# Nanobody mutations against a STAS domain-containing protein from Desulfobacterales

Target sequence: MEISVLQEKDTVYFVVGGDIDERGADMLTNQFRELTVKAAVTNLILDFKSVAYIGSSGIGAIILFYKKLAQSGGSISIRNVSKEIYDLLSDLDINKIIRIYSA

Starting nanobody (both chains are numbered sequentially): QVQLVESGGGLVQAGGSLRLSCAASGFTVSKAPMRWYRQAPGKEREWVAAIYPSGGSTYYADSVKGRFTISRDNAKNTVYLQMNSLKPEDTAVYYCNVLLKIGKYVFEDYWGQGTQVTVSA

Backbone model:
């Protein structure tokens, strides 16, 4: 798994290039940590076009960062989600706290 | 205590069929995302199929679409993978997985021990 980072003003895009297993969750957590060092970011968009799997560690990493951004008025959303991942995250009620957009 | 026990694997000739079972205990299969994975020797584990609580929706990897069917029997608390038109490249250990909500926005993955499927040419 790889993460490509793009920034446009106060919006950052994480393009996730593979499945979010335990190793992928660690990579996401590291990128989240690096993002908090930069003071200019208020919106984070995760691009899941290439994501076919997400485990509990990846979901946990995203929720933890959602809570951190919410404390400072920032936002996180997930885009280009496959139908399978969309239904998974909806069944887990993740869509009630993080906006999730299908492809 | 959460347990997943796969069964139904074996040796089958190409073009044949097998049905895998995943007997679950400690949770209700109709209320949690259930998934099948497989791992061939020397390869990374790959997702195969999923069945989700919402409307009983089912999903498949492109490599198995049209050949494999995931289903569940709520009375037996069991998930199945019907595998038809088997190919040698389907040879793998097949694992059942559940993603359980164990708290508000807290989740845990559980895995079975796997069942071997071998497809001979």
């Amino acid at each position: 798994m790889e993460i490509s980072v793009l920034q446009e003003k106060d919006t950052v895009y994480f393009v996730v290039g593979g499945d979010i297993d335990e190793r992928g969750a660690d990579m996401l957590t590291n990128q989240f940590r690096e993002l908090t060092v930069k003071a200019a970011v208020t919106n984070l968009i995760l691009d899941f076009k290439s994501v076919a799997y997400i485990g509990s560690s990846g979901i946990g990493a995203i929720i933890l960062f959602y809570k951190k951004l919410a404390q400072s008025g920032g936002s996180i959303s997930i885009r280009n989600v496959s139908k399978e991942i969309y239904d998974l995250l909806s069944d887990l009620d993740i869509n009630k706290i993080i906006r999730i957009y299908s492809a | 205590q959460v347990q997943l026990v796969e069964s139904g694997g074996g040796l089958v000739q190409a073009g044949g069929s097998l049905r895998l079972s995943c007997a679950a205990s400690g949770f209700t299969v109709s209320k949690a995302p259930m998934r099948w994975y497989r791992q061939a020797p020397g390869k990374e584990r790959e997702w195969v199929a999923a069945i989700y609580p919402s409307g009983g929706s089912t999903y498949y990897a492109d490599s198995v679409k049209g050949r494999f069917t995931i289903s569940r029997d709520n009375a037996k608390n069991t998930v199945y993978l019907q595998m038809n038109s088997l190919k040698p490249e389907d040879t793998a250990v097949y694992y059942c997985n559940v993603l359980l909500k164990i708290g508000k926005y807290v989740f845990e993955d559980y895995w079975g021990q796997g069942t071997q499927v071998t497809v001979s040419a």

All structures and effects described here come from computational prediction, and no binding was measured.

## A50H + F107L + D109T

In the nanobody's CDR3, F107 packs against target I59, I63, L92 and I94, and D109 hydrogen-bonds to target S56; A50 in CDR2 makes no stable contact. The candidate is predicted to bind far worse than the starting design, which remains the parent sequence. It has no reliable pose, and the three mutations cannot be separated.

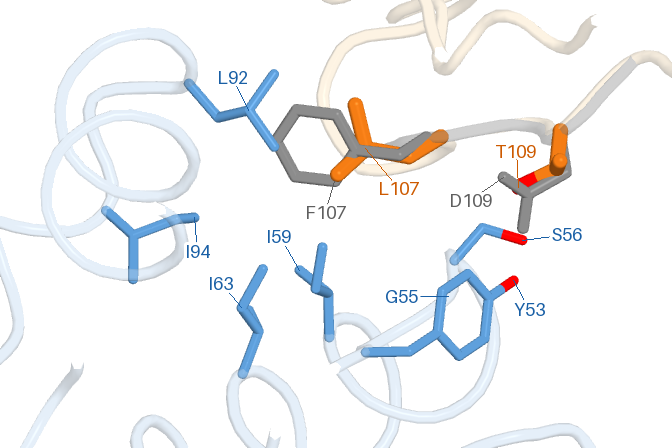
F107L and D109T, overlaid on the parent pose near target S56, I59, I63, L92 and I94, with old side chains gray, new ones orange and target residues blue. These views use one predicted model apiece and draw its polar contacts as dashes; the text counts only contacts that most of the models share.

## S54G

CDR2 residue S54 hydrogen-bonds to target D91 through its side chain and backbone. Glycine here is computed to be unfavorable and is dropped. Both bonds disappear, and nanobody P33 and L99 lose contact with target L92, suggesting that the serine helps anchor the loops.

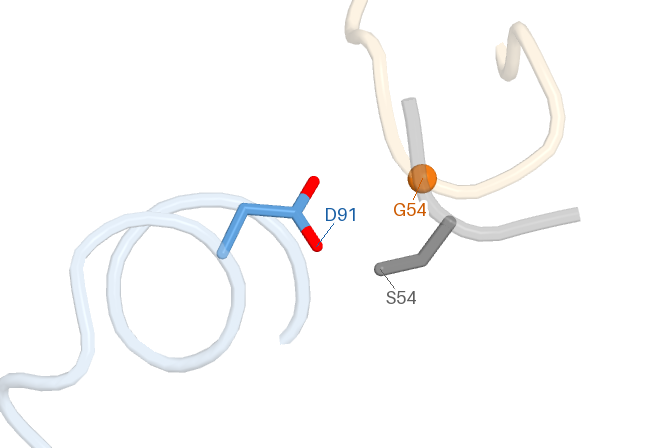
S54G beside target D91.

## P33Y + F107W

P33 in CDR1 rests on target L88 and L92, next to the hydrophobic patch under nanobody F107. Enlarging both is predicted to destabilize the complex, so neither mutation is kept. Y33 hydrogen-bonds to target Y53 and I54, and W107 to the target L92 backbone, but the pose shifts and framework residues Y37 and W47 lose their packing. The added bulk may displace the nanobody.

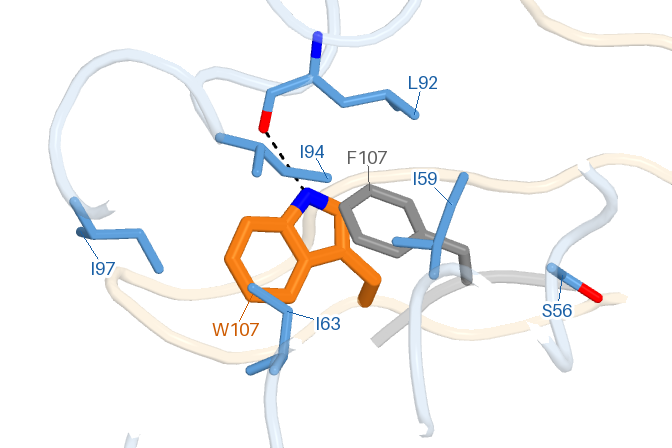
F107W among target I59, I63, L92, I94 and I97.

## S57N

S57 in CDR2 only grazes target D87. The mutation is computed to be neutral, and the parent sequence stands. Asparagine is just as peripheral, which probably explains the tolerance.

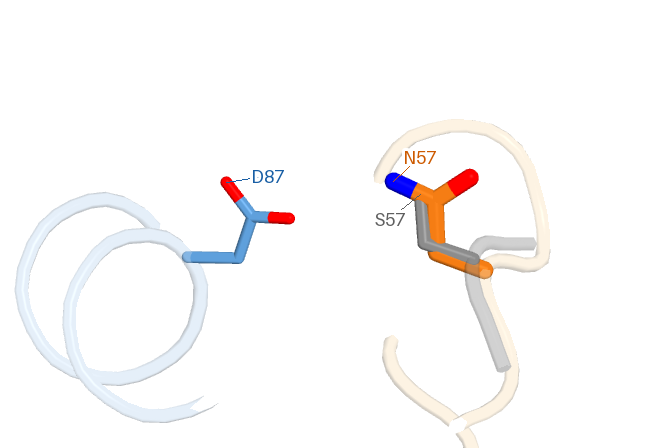
S57N near target D87.

## Y52L + S54T + D109R

CDR2 residue Y52 hydrogen-bonds to target E84 and packs on E84 and L88, while nanobody S54 and D109 bond to target D91 and S56. This combination is computed to be strongly unfavorable and is discarded. No dependable pose emerges; disturbing three polar contacts together may be too much.

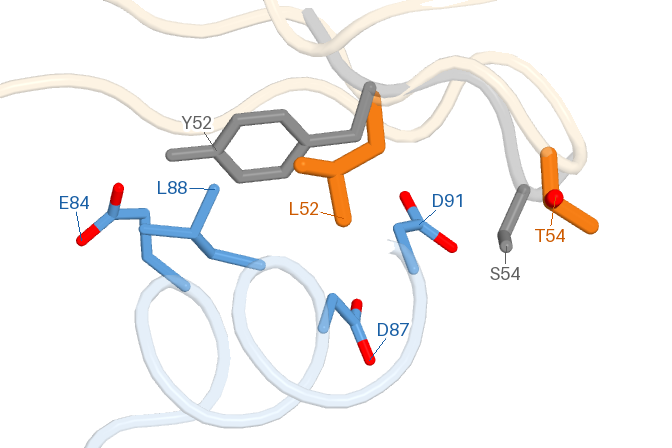
Y52L and S54T, overlaid on the parent pose near target E84, D87, L88 and D91.

## Y52W

Here only the nanobody tyrosine against target E84 and L88 changes. Tryptophan is predicted to bind far worse and is rejected. The placement becomes uncertain, perhaps because the larger ring does not fit against this helix.

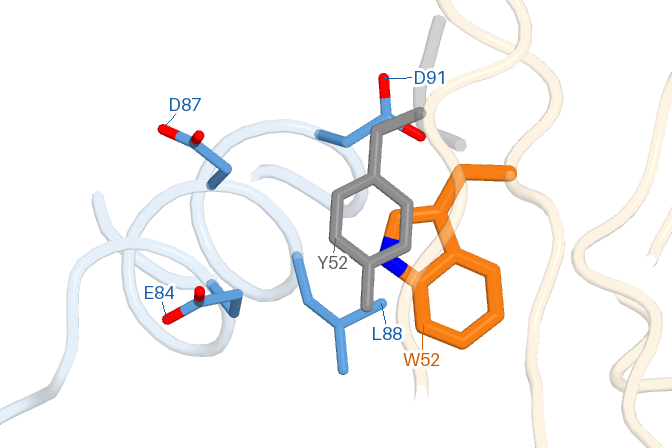
Y52W beside target E84, D87, L88 and D91.

## S54E + D109Y

These mutations replace the nanobody's hydrogen-bond partners for target D91 and S56. The pair is predicted to destabilize the complex severely and is not retained. Without a trustworthy pose, repulsion between the new glutamate and target D91 is only a possibility, and the tyrosine could matter as much.

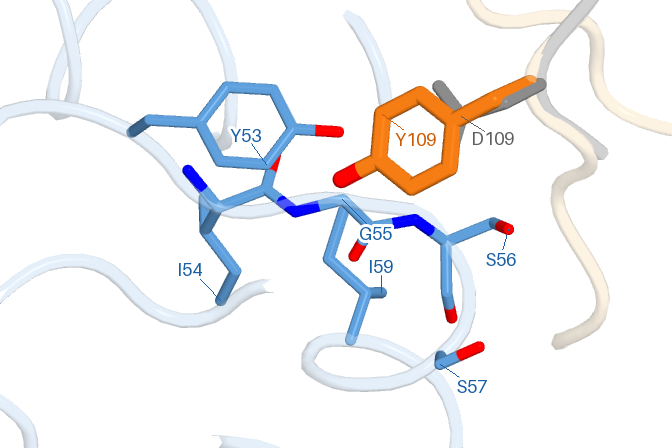
D109Y, overlaid on the parent pose near target Y53, G55, S56 and I59.

## Y52N

A small polar residue replaces the nanobody ring that contacts target E84 and L88. Predicted binding is about unchanged, and the parent sequence is kept. N52 merely brushes the helix, and nanobody P33 and R35 lose contacts with target L92 and I54. The contacts do not explain this tolerance, but in this pose the position seems to accept shrinking more readily than enlargement.

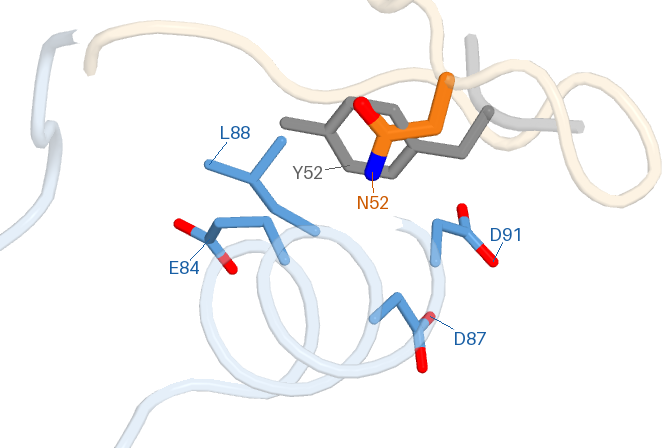
Y52N beside target E84, D87, L88 and D91.

## K101V + D109Y

In CDR3, K101 forms a salt bridge with target D93, and D109 bonds to target S56. Removing both charges is computed to be highly unfavorable, and the candidate is set aside. Its pose is unresolved, and the effect cannot be assigned to either mutation.

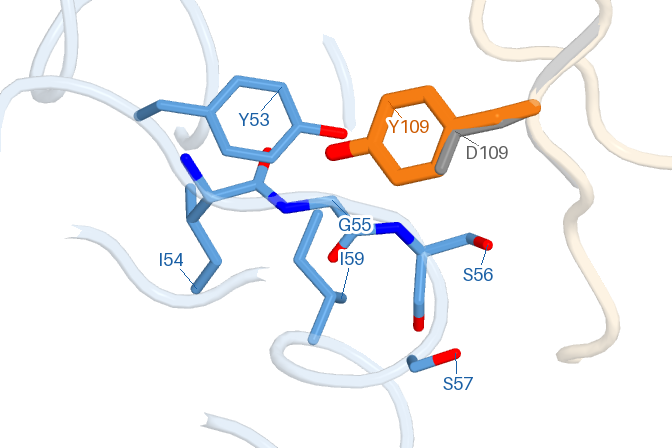
D109Y, overlaid on the parent pose near target I54, G55, S56 and S57.

## S54A + D109A

Alanines replace the nanobody side chains that bond to target D91 and S56. The candidate is predicted to bind much worse, with no reliable pose, and is dropped. Since alanine adds no bulk, lost hydrogen bonds are a likelier cause than crowding. Every candidate altering D109 fares very poorly, although none alters it alone.

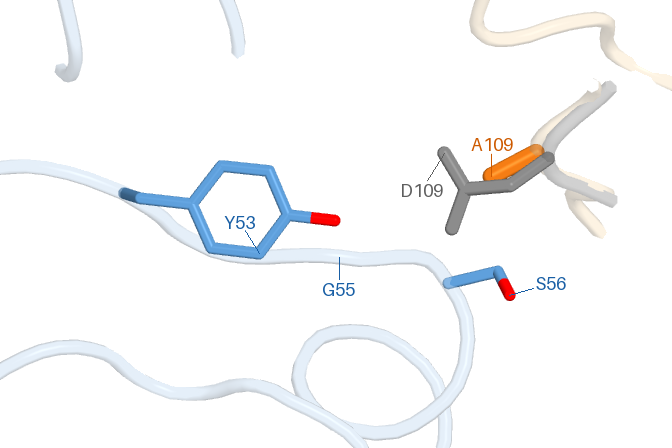
D109A near target Y53, G55 and S56.

## L99G

CDR3 residue L99 packs against target S56, L88 and L92. Glycine is predicted to destabilize the complex greatly, so leucine stays. No well-defined pose remains, plausibly because the mutation leaves a hydrophobic cavity and loosens the loop.

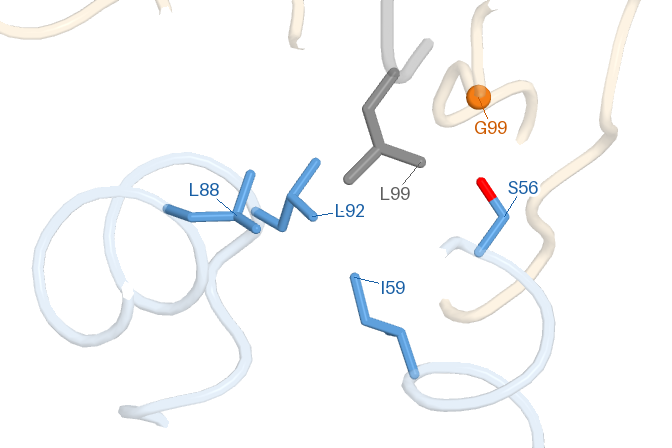
L99G among target S56, I59, L88 and L92.

## P33T + A50Q + F107Y

Nanobody P33 touches target L88 and L92, A50 has no lasting contact, and F107 covers the patch around target I63. Together the mutations are computed to be unfavorable and are not adopted. Y107 keeps its packing and adds a hydrogen bond to the target L92 backbone, while Q50 finds no partner. T33 only skims target L88, and nanobody Y105 leaves target D93 and I94; these losses may outweigh the new bond.

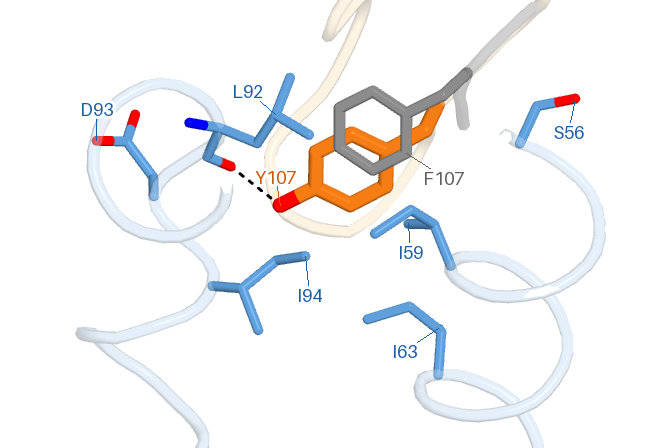
F107Y among target I59, I63, L92, D93 and I94.

## R35W

R35 in CDR1 packs on target Y53 and hydrogen-bonds to the target I54 backbone. Tryptophan is predicted to bind better, and this candidate becomes the parent sequence. The pose shifts, with W35 bonding to target Y53 and lying against target G55 and S56. Framework residues Y37 and W47 exchange their earlier packing for hydrogen bonds to target E22 and Y53, respectively. A flat ring probably suits the backbone left exposed by the target's glycine.

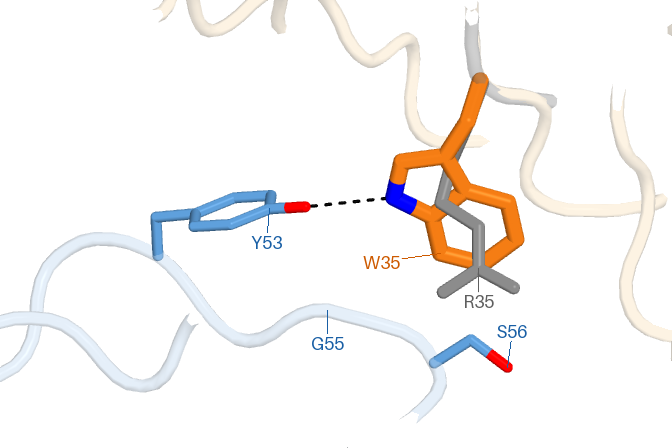
R35W near target Y53, G55 and S56, with the old nanobody overlaid on the new pose.

## Y52H

In the new parent, nanobody Y52 packs on target Y53, E84 and L88 and bonds to the target I54 backbone. Histidine is predicted to destabilize the complex and is not kept. H52 bonds to target E84 instead, the pose moves, and nanobody W35 loses its contacts with target Y53 and G55. Although dispensable earlier, tyrosine may now support the arrangement around W35.

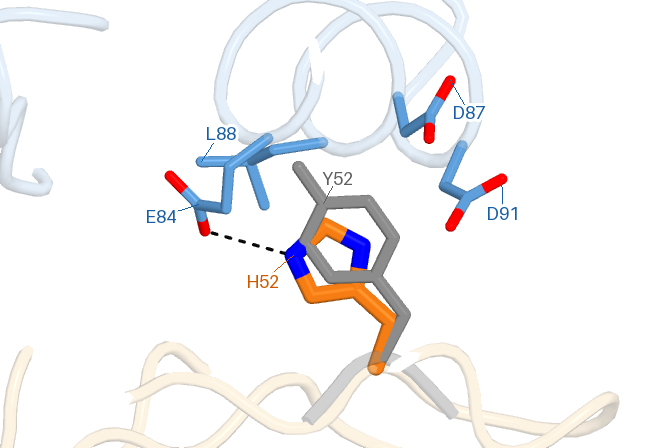
Y52H near target E84, D87, L88 and D91, with the old nanobody overlaid on the new pose.

## G55R + K101R + F107Y

Nanobody G55 in CDR2 makes no persistent contact, K101 pairs with target D93, and F107 packs on target I63, L92 and I94. The combination is computed to be favorable, and all three mutations are carried forward. R55 packs on target K83 and E84 and forms a salt bridge with target D87, R101 retains the bridge to target D93, and Y107 bonds to the target L92 backbone. These interactions seem to outweigh the arginines' proximity to the positive target residues K83 and K96, though no mutation can be credited individually.

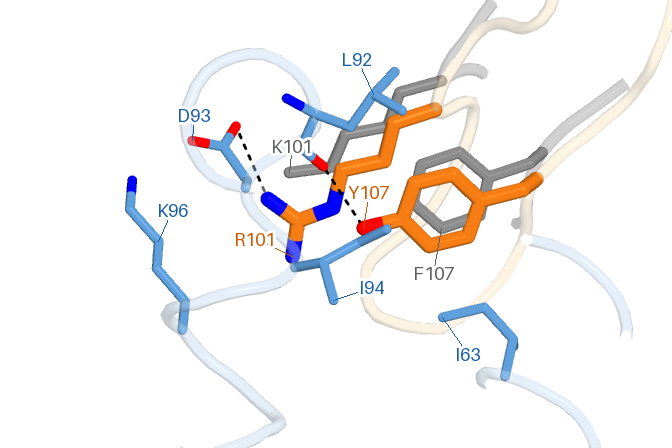
F107Y and K101R near target I63, L92, D93, I94 and K96.

## N97I + Y105E

In CDR3, N97 lightly contacts target S56, while Y105 packs on target Y66 and I97 and bonds through its backbone to target K67. This pair is predicted to stabilize the complex and joins the parent sequence. E105 keeps the backbone bond and adds a hydrogen bond to target Y66, whereas nanobody I97 makes no stable contact and D109 loses a bond to target S56. An acid may suit the nearby target lysine, but the isoleucine could also contribute indirectly.

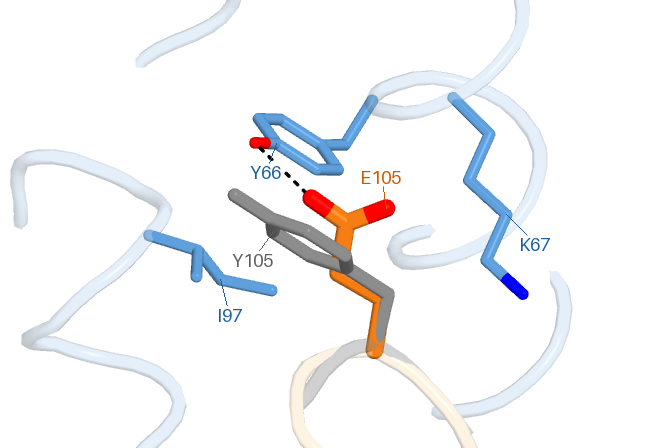
Y105E beside target Y66, K67 and I97.

## P53S + Y107F

CDR2 residue P53 packs on target L88 and D91, and nanobody Y107 bonds to the target L92 backbone. The candidate is predicted to bind worse, leaving the parent sequence unchanged. S53 gains a hydrogen bond to target D91 but loses target L88, and F107 packs as before without the hydroxyl's bond. Either loss could be responsible.

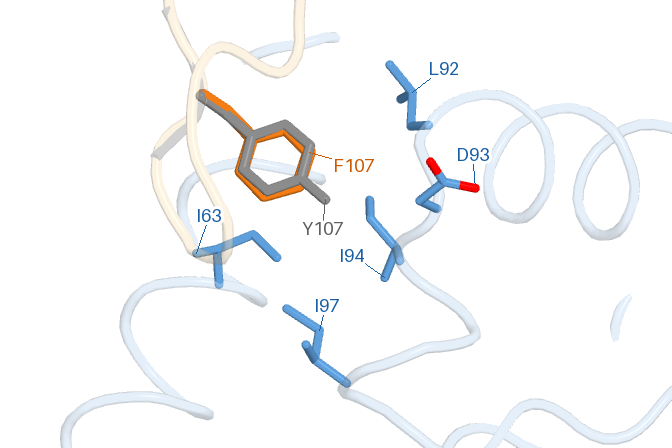
Y107F among target I63, L92, D93, I94 and I97.

## Final design and target preferences

The best design carries R35W + G55R + N97I + K101R + Y105E + F107Y. It has a confidently modelled interface and is predicted to bind far better than the starting nanobody.

Final sequence: QVQLVESGGGLVQAGGSLRLSCAASGFTVSKAPMWWYRQAPGKEREWVAAIYPSRGSTYYADSVKGRFTISRDNAKNTVYLQMNSLKPEDTAVYYCIVLLRIGKEVYEDYWGQGTQVTVSA

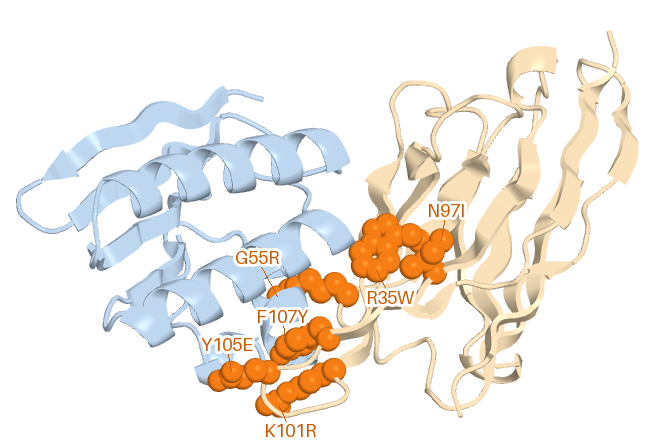
The whole final complex, with the target pale blue, the nanobody pale orange and side chains that differ from the start as orange spheres.

The predictions favor covering the target's hydrophobic I59, I63, L88, L92 and I94 with nanobody P33, P53, L99 and an aromatic at 107, where tyrosine can also bond to the backbone. Against target Y53, G55 and S56, they favor tryptophan at nanobody position 35, accompanied by Y52.

Around this core, the favored polar partners are nanobody S54 for target D91, basic residues at 55 and 101 for target D87 and D93, and glutamate at 105 for target Y66. The support for R55, R101, E105 and Y107 comes only from combined mutations.

The predictions argue against glycine at nanobody positions 54 or 99, tryptophan or histidine at 52, and enlarging 33 and 107 together. D109 is prudently left alone, although it is never tested singly and has no stable target contact in the final model.